Designing a nanobody against a DUF2147 domain-containing protein

How can one binder cover oily and aromatic side chains on a set of strands while also satisfying the polar groups of nearby loops? Burying hydrocarbon is generally favorable, but burying a polar group without a partner is costly. That is the problem posed by this site on a DUF2147 domain-containing protein from Flavobacteriaceae.

Target sequence: MKKNITLLLLFFTLSISAQDIFGKWQTINNKGEEKSIVKIYEENGVVYGKIIKINDQSKVNALCTECEGDNYNKPILGLVIIKDAVKDGEYYKHGTILDPQNGNTYKLRLALNEKGQLQVRGYLGFIYSTQYWEKVK

Starting nanobody (VHH): QVKLQESGGGLVQPGESLTLSCAVSVRIDPSILVGWYRQAPGKQREMVASIIYDGSTFYLDSVKGRFTVSRDNTKNTVKLQMNSLKPEDTAIYYCNAQVLRDLRVRDYWGQGTQVTVSS

The predicted pose of the binder on its target:
């Protein structure tokens, strides 16, 4: 009779990365309307976002008629609207966001908030507006 | 959808002061740039002063040191203090709000208020 005790505490360091901005996001405008799903992805440290679904079925074939350059008259479905963002501290910055309805491009800042929403901020000079997108499961 | 209402214009002598006020119908937040513009007869409208949400201000060179733009968020107003007025300041003064919402920029204008500096 004698027991005891090989204390083998295996520290499972769970490599749970904090949630990051990559994946599918439901866009929600400032009126609370769900407009599209955007896939945010990274290539060689550079962040992009592509429209992969348009919620309004009557608009699924819409073209970017107001876009300039290579985006002129492209289908809005499949359009890359977030380009060239890079990690800068807790933010993704230095990229742009395109509004396919008016063809305008804005400076972009992306961040996750504490609720796991994607904060999407567009700048025009010194003013900005912010949307909060929801993760698609 | 944004309404702007100017007040405080009038007739003054050179060297006198006026305060213009712009009532803004929506809460002033980081999406809104408020500015004062003026238009003299036969001239193009020009920016005079503007203010952003963080309190930073911008001025036309010819009014720097004489005019001060300020914001009162509790009253949703933007004021233009105009000191040392000169005949060349005679114009209709307009309040403008440039608003960025949902990646769309819109400009809103008041009806204007006349400022006349006697010669």
């Amino acid at each position: 009779m004698k027991k005891n005790i090989t204390l083998l505490l295996l520290f499972f360091t769970l490599s749970i990365s904090a949630q990051d901005i990559f994946g599918k996001w439901q866009t929600i405008n400032n009126k609370g309307e769900e407009k599209s799903i955007v896939k945010i992805y990274e290539e060689n440290g550079v962040v992009y976002g592509k429209i992969i679904k348009i919620n309004d079925q009557s608009k699924v074939n819409a073209l970017c008629t107001e876009c300039e350059g290579d985006n002129y008259n492209k289908p809005i479905l499949g359009l890359v609207i977030i380009k060239d963002a890079v990690k800068d501290g807790e933010y993704y910055k230095h990229g742009t966001i395109l509004d396919p309805q008016n063809g305008n491009t804005y400076k972009l800042r992306l961040a996750l908030n504490e609720k796991g929403q994607l904060q999407v901020r567009g700048y025009l000079g010194f003013i900005y507006s912010t949307q909060y997108w929801e993760k698609v499961k | 959808q944004v309404k702007l209402q100017e007040s405080g214009g009038g007739l003054v002598q050179p060297g006198e002061s006026l305060t213009l006020s712009c009532a803004v119908s929506v809460r002033i937040d980081p999406s809104i740039l408020v500015g004062w513009y003026r238009q003299a007869p036969g001239k193009q409208r020009e920016m005079v002063a503007s203010i952003i949400y963080d309190g930073s201000t911008f001025y036309l060179d010819s009014v720097k040191g004489r005019f001060t733009v300020s914001r009162d968020n509790t009253k949703n107003t933007v004021k233009l203090q105009m000191n040392s007025l000169k005949p060349e300041d005679t114009a209709i003064y307009y309040c403008n709000a440039q608003v960025l919402r949902d990646l769309r920029v819109r400009d809103y204008w008041g009806q204007g208020t006349q400022v006349t500096v006697s010669s």

All structures and binding outcomes here are computed, and none has been measured. Numbering is sequential along each chain and follows no antibody scheme. Mutations are always in the binder, and each variant is compared with the parent sequence, the best design up to that point.

1. Problem: With L103Y, is binding to the target tightened or loosened? Solution: Greatly loosened, by the look of the prediction, so the parent stays. In CDR3, L103 packs against the target's I97, D99 and Y106, and its backbone hydrogen-bonds to N102 and Y106. The tyrosine variant has no reliable pose, perhaps because a long, rigid ring cannot fit where leucine does.

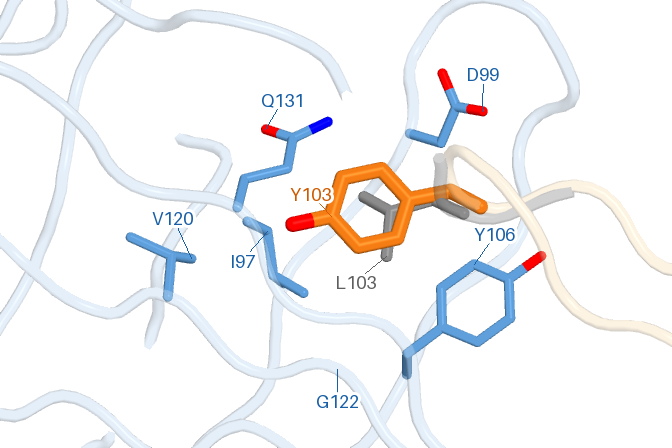
L103Y beside the target's I97, D99 and Y106, with the old side chain gray, the new one orange and target residues blue. The close-ups each come from a single predicted structure, whose polar contacts are dashed; the description keeps to bonds found in a majority of the models.

2. Problem: Would the I32L and Q98I variant be preferred over the parent sequence for engaging the target? Solution: No; neither is predicted to bind better, and the parent is kept. Positions 32 in CDR1 and 98 in CDR3 only graze the target's I127, before and after. The new hydrocarbon side chains apparently find nothing more to cover.

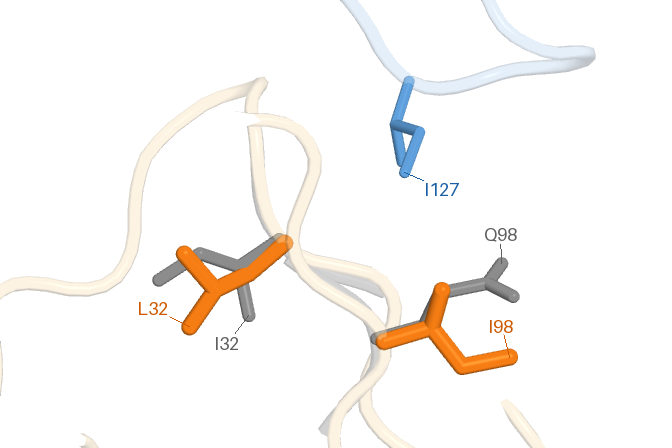
Q98I and I32L with the target's I127.

3. Problem: Is D102L with R104K something I'd regret ordering, binding-wise? Solution: Probably; predicted binding gets far worse, and both are dropped. D102 in CDR3 lies against the target's N29 and N30 and hydrogen-bonds to N30 and Q131, whereas R104 makes only glancing contacts. No convincing complex emerges for the variant. Leucine lacks aspartate's hydrogen-bonding side chain, a plausible cause, though the two mutations are not separated.

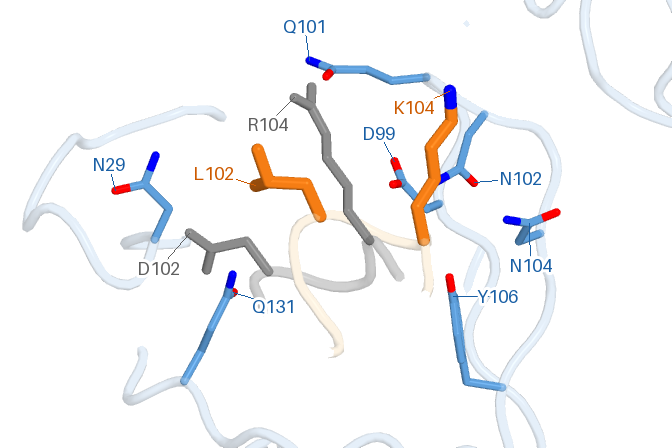
D102L and R104K, overlaid on the parent's pose, near the target's N29, D99, N102 and Q131.

4. Problem: How would binding shift if the binder took on S31F and D102L? Solution: It would likely weaken sharply in the model, so the parent stands. S31 in CDR1 just brushes the target's I127 and Y128, and the variant's placement is uncertain. Losing D102's polar contacts could be responsible, but so could the bulk of phenylalanine.

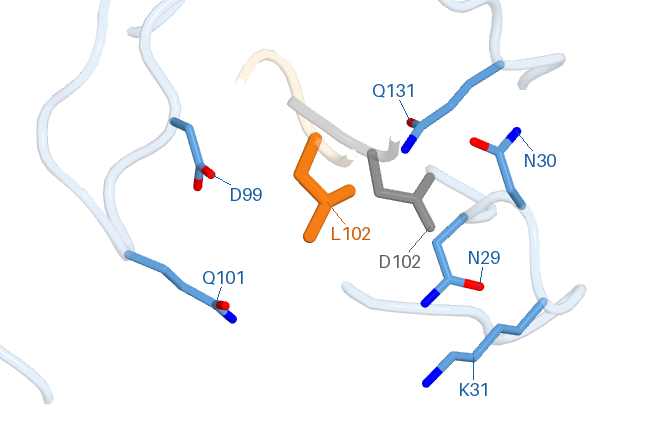
D102L, overlaid on the parent's pose, near the target's N29, N30, K31 and Q131.

5. Problem: True or false: relative to the parent sequence, R104S would favor binding. Solution: True, as computed, and this variant becomes the parent. R104 in CDR3 skims the target's D99, Q101, N102 and Y106, while serine skims only the last two. No new contact explains the gain. Removing a long, flexible, charged side chain that does little may make the loop easier to seat.

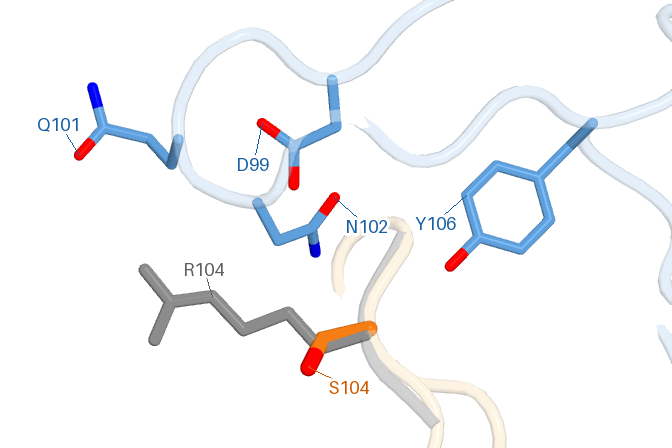
R104S with the target's D99, Q101, N102 and Y106.

6. Problem: Is the S31I variant a stronger or weaker binder than the parent sequence? Solution: Much weaker, the model predicts, and it is discarded. Although serine hardly meets the target's I127 and Y128, isoleucine leaves the binder without a dependable pose. A bulky, branched side chain may crowd this edge or reshape CDR1.

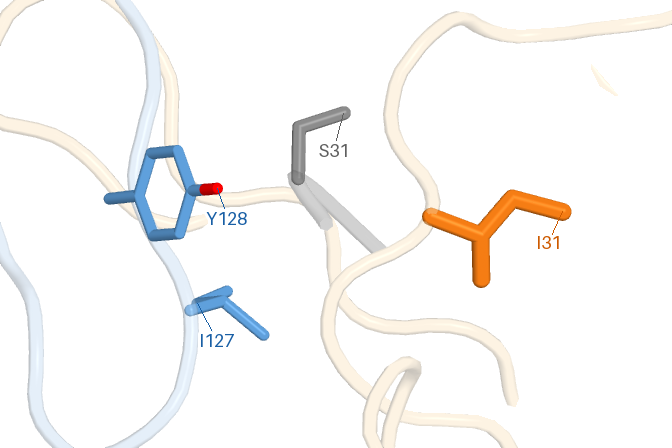
S31I, overlaid on the parent's pose, beside the target's I127 and Y128.

7. Problem: With L100F, is binding tightened or loosened? Solution: Tightened, going by the prediction, and the mutation is carried forward. L100 in CDR3 rests on the target's Y106, Y123, I127, Y128 and S129. Phenylalanine keeps these and reaches G122 and L124, suggesting that a flat ring fills this largely nonpolar patch more completely. Elsewhere, the binder's L33 now packs against the target's I127, and the backbone of L103 gains a hydrogen bond to the target's S129.

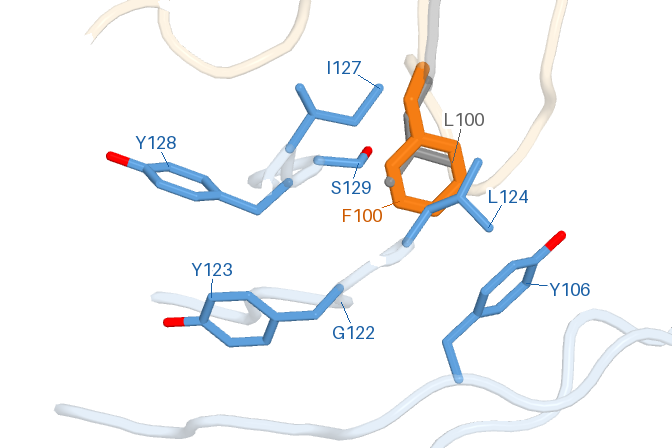
L100F among the target's Y106, G122, Y123, L124, I127, Y128 and S129.

8. Problem: Would the P30R variant be preferred over the parent sequence? Solution: No, the parent is predicted to bind far better and remains in place. P30 in CDR1 packs against the target's Y128 and shares a backbone-to-backbone hydrogen bond with it. Arginine retains both and adds another hydrogen bond to Y128, so the contacts do not explain the loss. Proline's rigidity may help hold the loop in shape.

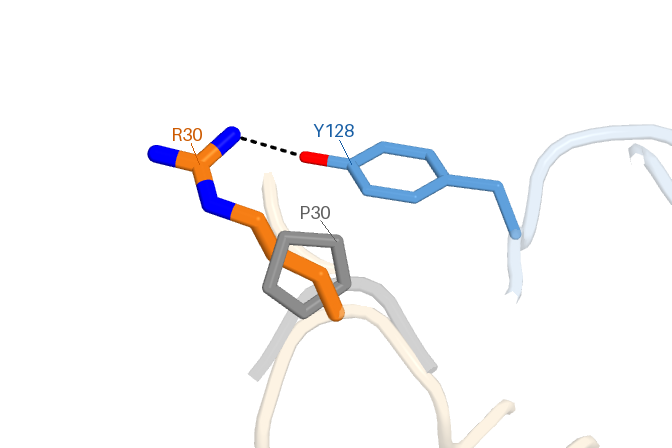
P30R beside the target's Y128.

9. Problem: Is L103N something I'd regret ordering? Solution: Probably; computed binding drops steeply, so leucine stays. Asparagine is similar in size, yet the variant finds no trustworthy pose. Its polar amide is presumably a poor substitute for hydrocarbon against the target's I97 and Y106. Together with L103Y, this suggests that both shape and oiliness matter here.

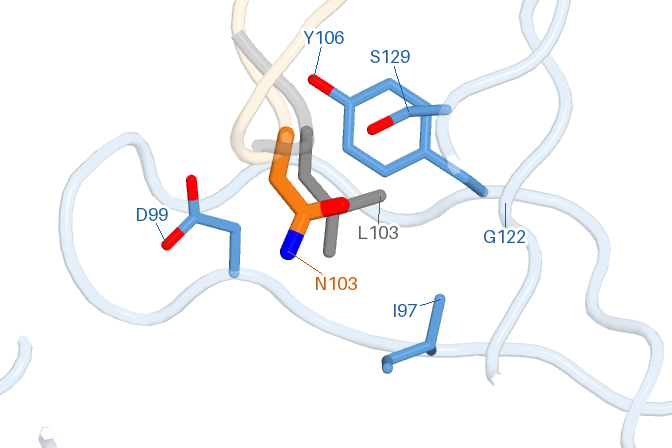
L103N, overlaid on the parent's pose, near the target's I97, D99, Y106 and S129.

10. Problem: How would binding shift if the binder took on I32V and V105P? Solution: It would probably strengthen, according to the model, and both mutations join the parent sequence. Position 32 still grazes the target's I127, and proline at 105 in CDR3 packs against the target's L124 as valine did. The binder's I52, in CDR2, gains contact with I127. Proline may stiffen CDR3, or the smaller valine may let the surfaces settle together, but neither can be credited alone.

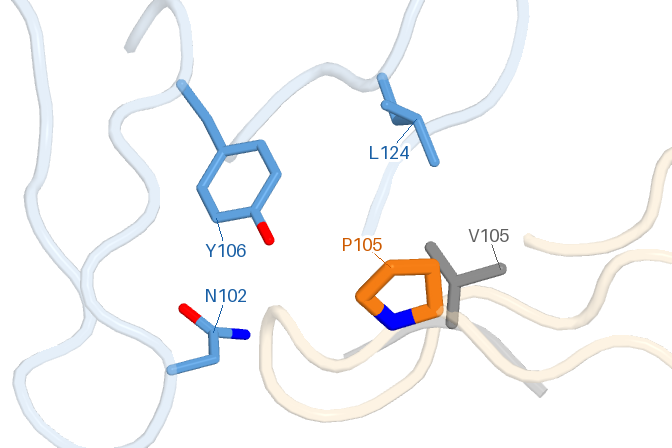
V105P with the target's N102, Y106 and L124.

11. Problem: True or false: F58W would favor binding. Solution: False; predicted binding is essentially unaffected, and phenylalanine is retained. F58 in the CDR2 region lies against the target's F126, while tryptophan makes no lasting contact with the target. This pairing of rings therefore seems to contribute little.

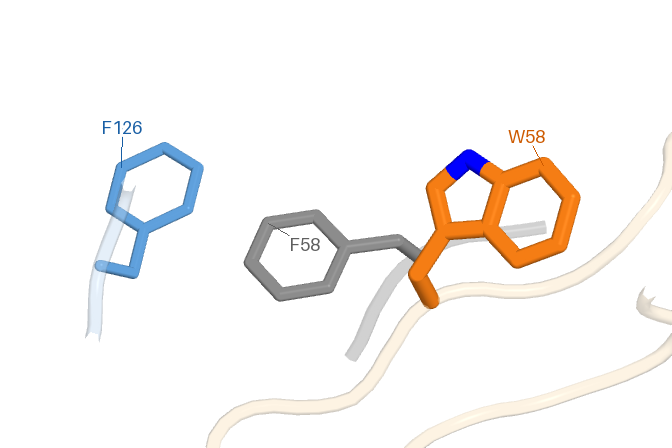
F58W beside the target's F126.

12. Problem: Is the F100E variant a stronger or weaker binder than the parent sequence? Solution: Far weaker in the prediction, and it is set aside. The model cannot place it with confidence. Glutamate would remove the ring and put a charge among the target's Y106, L124 and I127, where shedding water is likely to be costly.

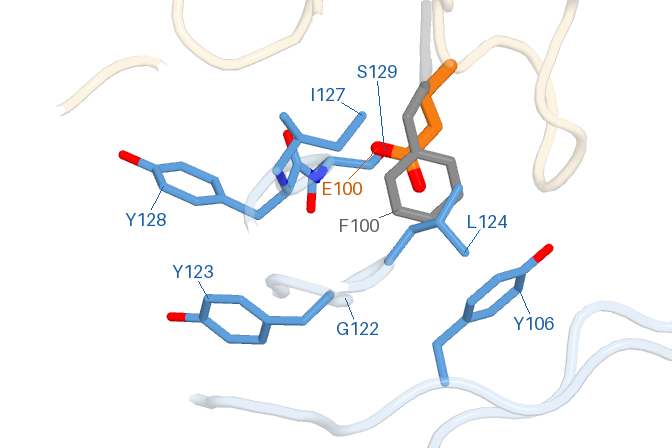
F100E, overlaid on the parent's pose, among the target's Y106, Y123, L124, I127 and Y128.

13. Problem: With V32E, is binding tightened or loosened? Solution: Loosened a great deal, as modelled, so valine stays. V32 has only a faint contact with the target's I127, yet the glutamate variant lacks a settled pose. Isoleucine, leucine and valine have all been accommodated here, so a charge may be unwelcome beside I127 or may disturb CDR1 itself.

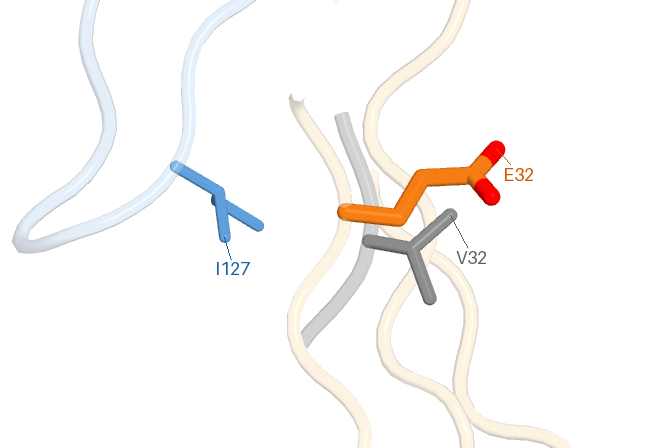
V32E beside the target's I127.

14. Problem: Would the F100G variant be preferred over the parent sequence? Solution: No, the parent is expected to bind much better and is kept. Glycine yields no credible complex. It probably leaves the patch between the target's Y106 and Y128 unfilled and makes CDR3 floppier, which suggests that avoiding charge is not enough here.

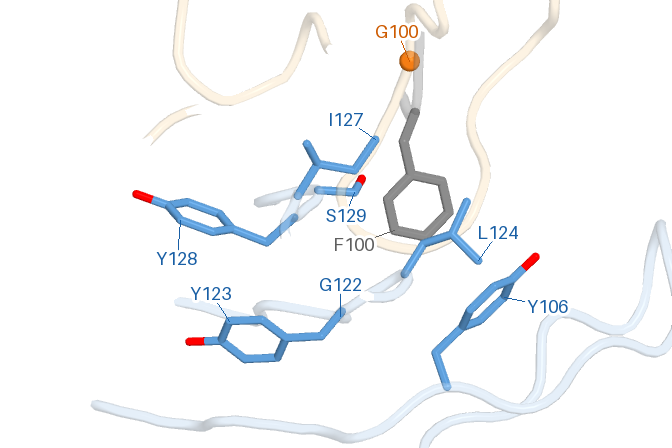
F100G, overlaid on the parent's pose, among the target's Y106, Y123, L124, I127 and Y128.

15. Problem: Is P30A with F100Y something I'd regret ordering? Solution: Probably; modelled binding is much worse, and neither is adopted. Alanine preserves proline's packing and backbone hydrogen bond with the target's Y128, and tyrosine touches the same residues as phenylalanine. The contacts thus offer no explanation. A looser CDR1, a poorly accommodated hydroxyl or both could be at fault.

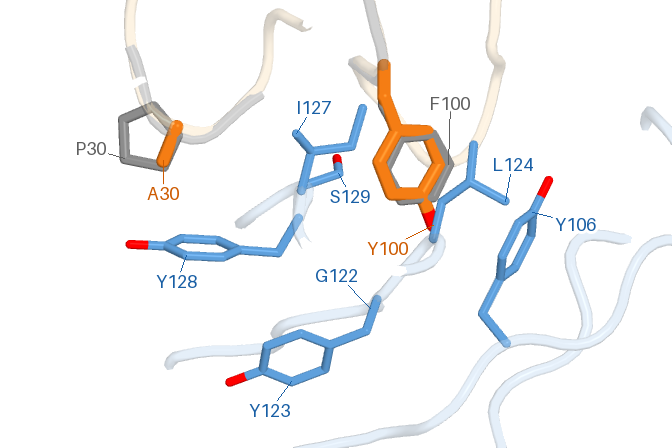
F100Y and P30A, with the target's Y106, Y123, L124, I127 and Y128.

16. Problem: How would binding shift if the binder took on Y53W and D102V? Solution: It would likely weaken greatly, the computation says, leaving the parent unchanged. In the parent, Y53 in CDR2 leans on the target's Y128, and D102 hydrogen-bonds to the target's N30, S129 and Q131. The variant has no clear pose. Valine cannot supply side-chain hydrogen bonds and tryptophan may be too large, but their effects cannot be told apart.

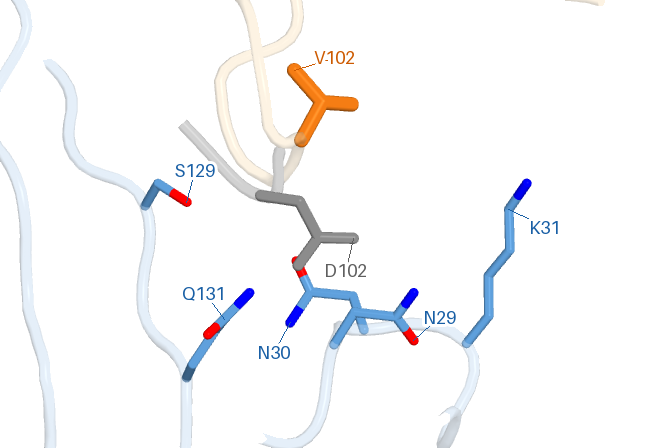
D102V, overlaid on the parent's pose, near the target's N29, N30, S129 and Q131.

17. Problem: True or false: F58I with F100S would favor binding. Solution: False; it is predicted to disfavor binding strongly, and both are rejected. The rings that meet the target's F126 and the patch around Y106 are gone, and no reliable pose remains. Small, polar serine is the likelier cause, given F100G and F100E, although F58I may contribute.

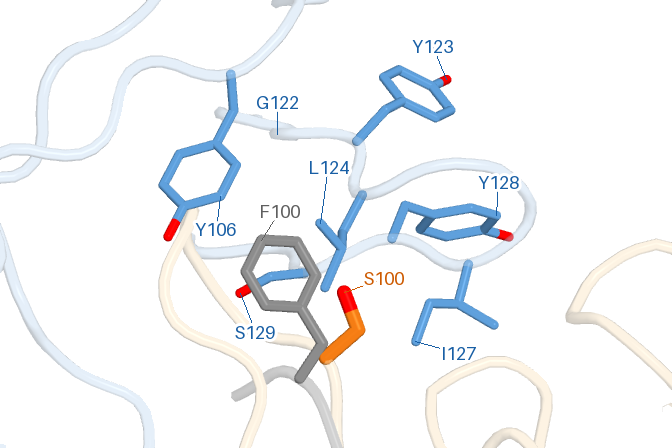
F100S, overlaid on the parent's pose, among the target's Y106, Y123, L124, I127 and Y128.

18. Problem: Is the S31N and L103I variant a stronger or weaker binder than the parent sequence? Solution: Much weaker by prediction, so the parent holds. Asparagine brushes the target's I127 and Y128 as serine did. Isoleucine keeps the target's I97 and Y106 and adds packing on G122 and S129, but loses D99 and the backbone hydrogen bonds to N102 and Y106. The binder's Q98 gains contact with the target's L124, and F100 gains a backbone hydrogen bond to S129. Branching next to the backbone may shift CDR3 unfavorably, though S31N could share the blame.

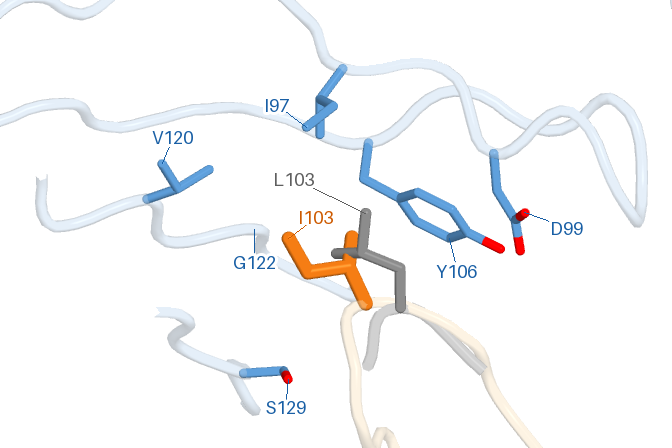
L103I with the target's I97, D99, Y106, G122 and S129.

The best design overall is the one from variant 10, carrying I32V, L100F, R104S and V105P. It has a confidently modelled interface and is predicted to bind far better than the starting nanobody.

Final sequence: QVKLQESGGGLVQPGESLTLSCAVSVRIDPSVLVGWYRQAPGKQREMVASIIYDGSTFYLDSVKGRFTVSRDNTKNTVKLQMNSLKPEDTAIYYCNAQVFRDLSPRDYWGQGTQVTVSS

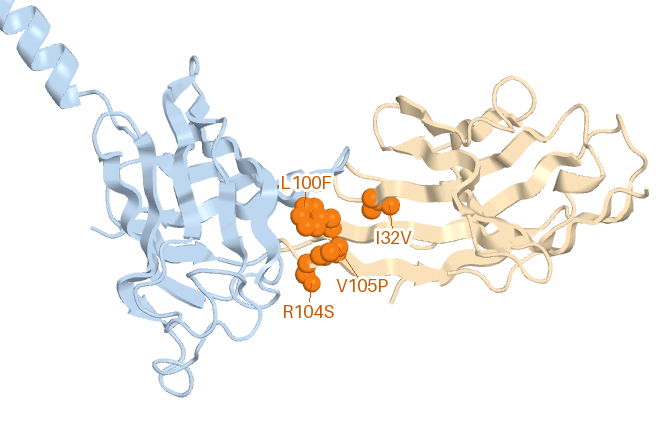
The final complex, with the target pale blue, the binder pale orange and the side chains that differ from the start as orange spheres.

What does this target want from a binder? The predictions favor an interface centered on CDR3, with phenylalanine at 100 filling the patch lined by the target's Y106, G122 to L124 and I127 to S129. They favor leucine at 103, against the target's I97 and Y106, with its backbone hydrogen bonds intact. Aspartate at 102 suits the target's polar N30 and Q131, although it is never replaced on its own. Serine is preferred to arginine at 104, and proline fits at 105 against the target's L124.

Around this core, the predictions favor proline at 30 against the target's Y128, a small serine at 31 and an aliphatic residue at 32. The binder's L33, I52 and Y53 add packing on the target's I127 and Y128, while F58's contact with the target's F126 looks dispensable. They argue against glutamate at 32 or 100, a tiny residue at 100, a polar or oversized one at 103, bulk at 31, and trading proline at 30 for an extra hydrogen bond.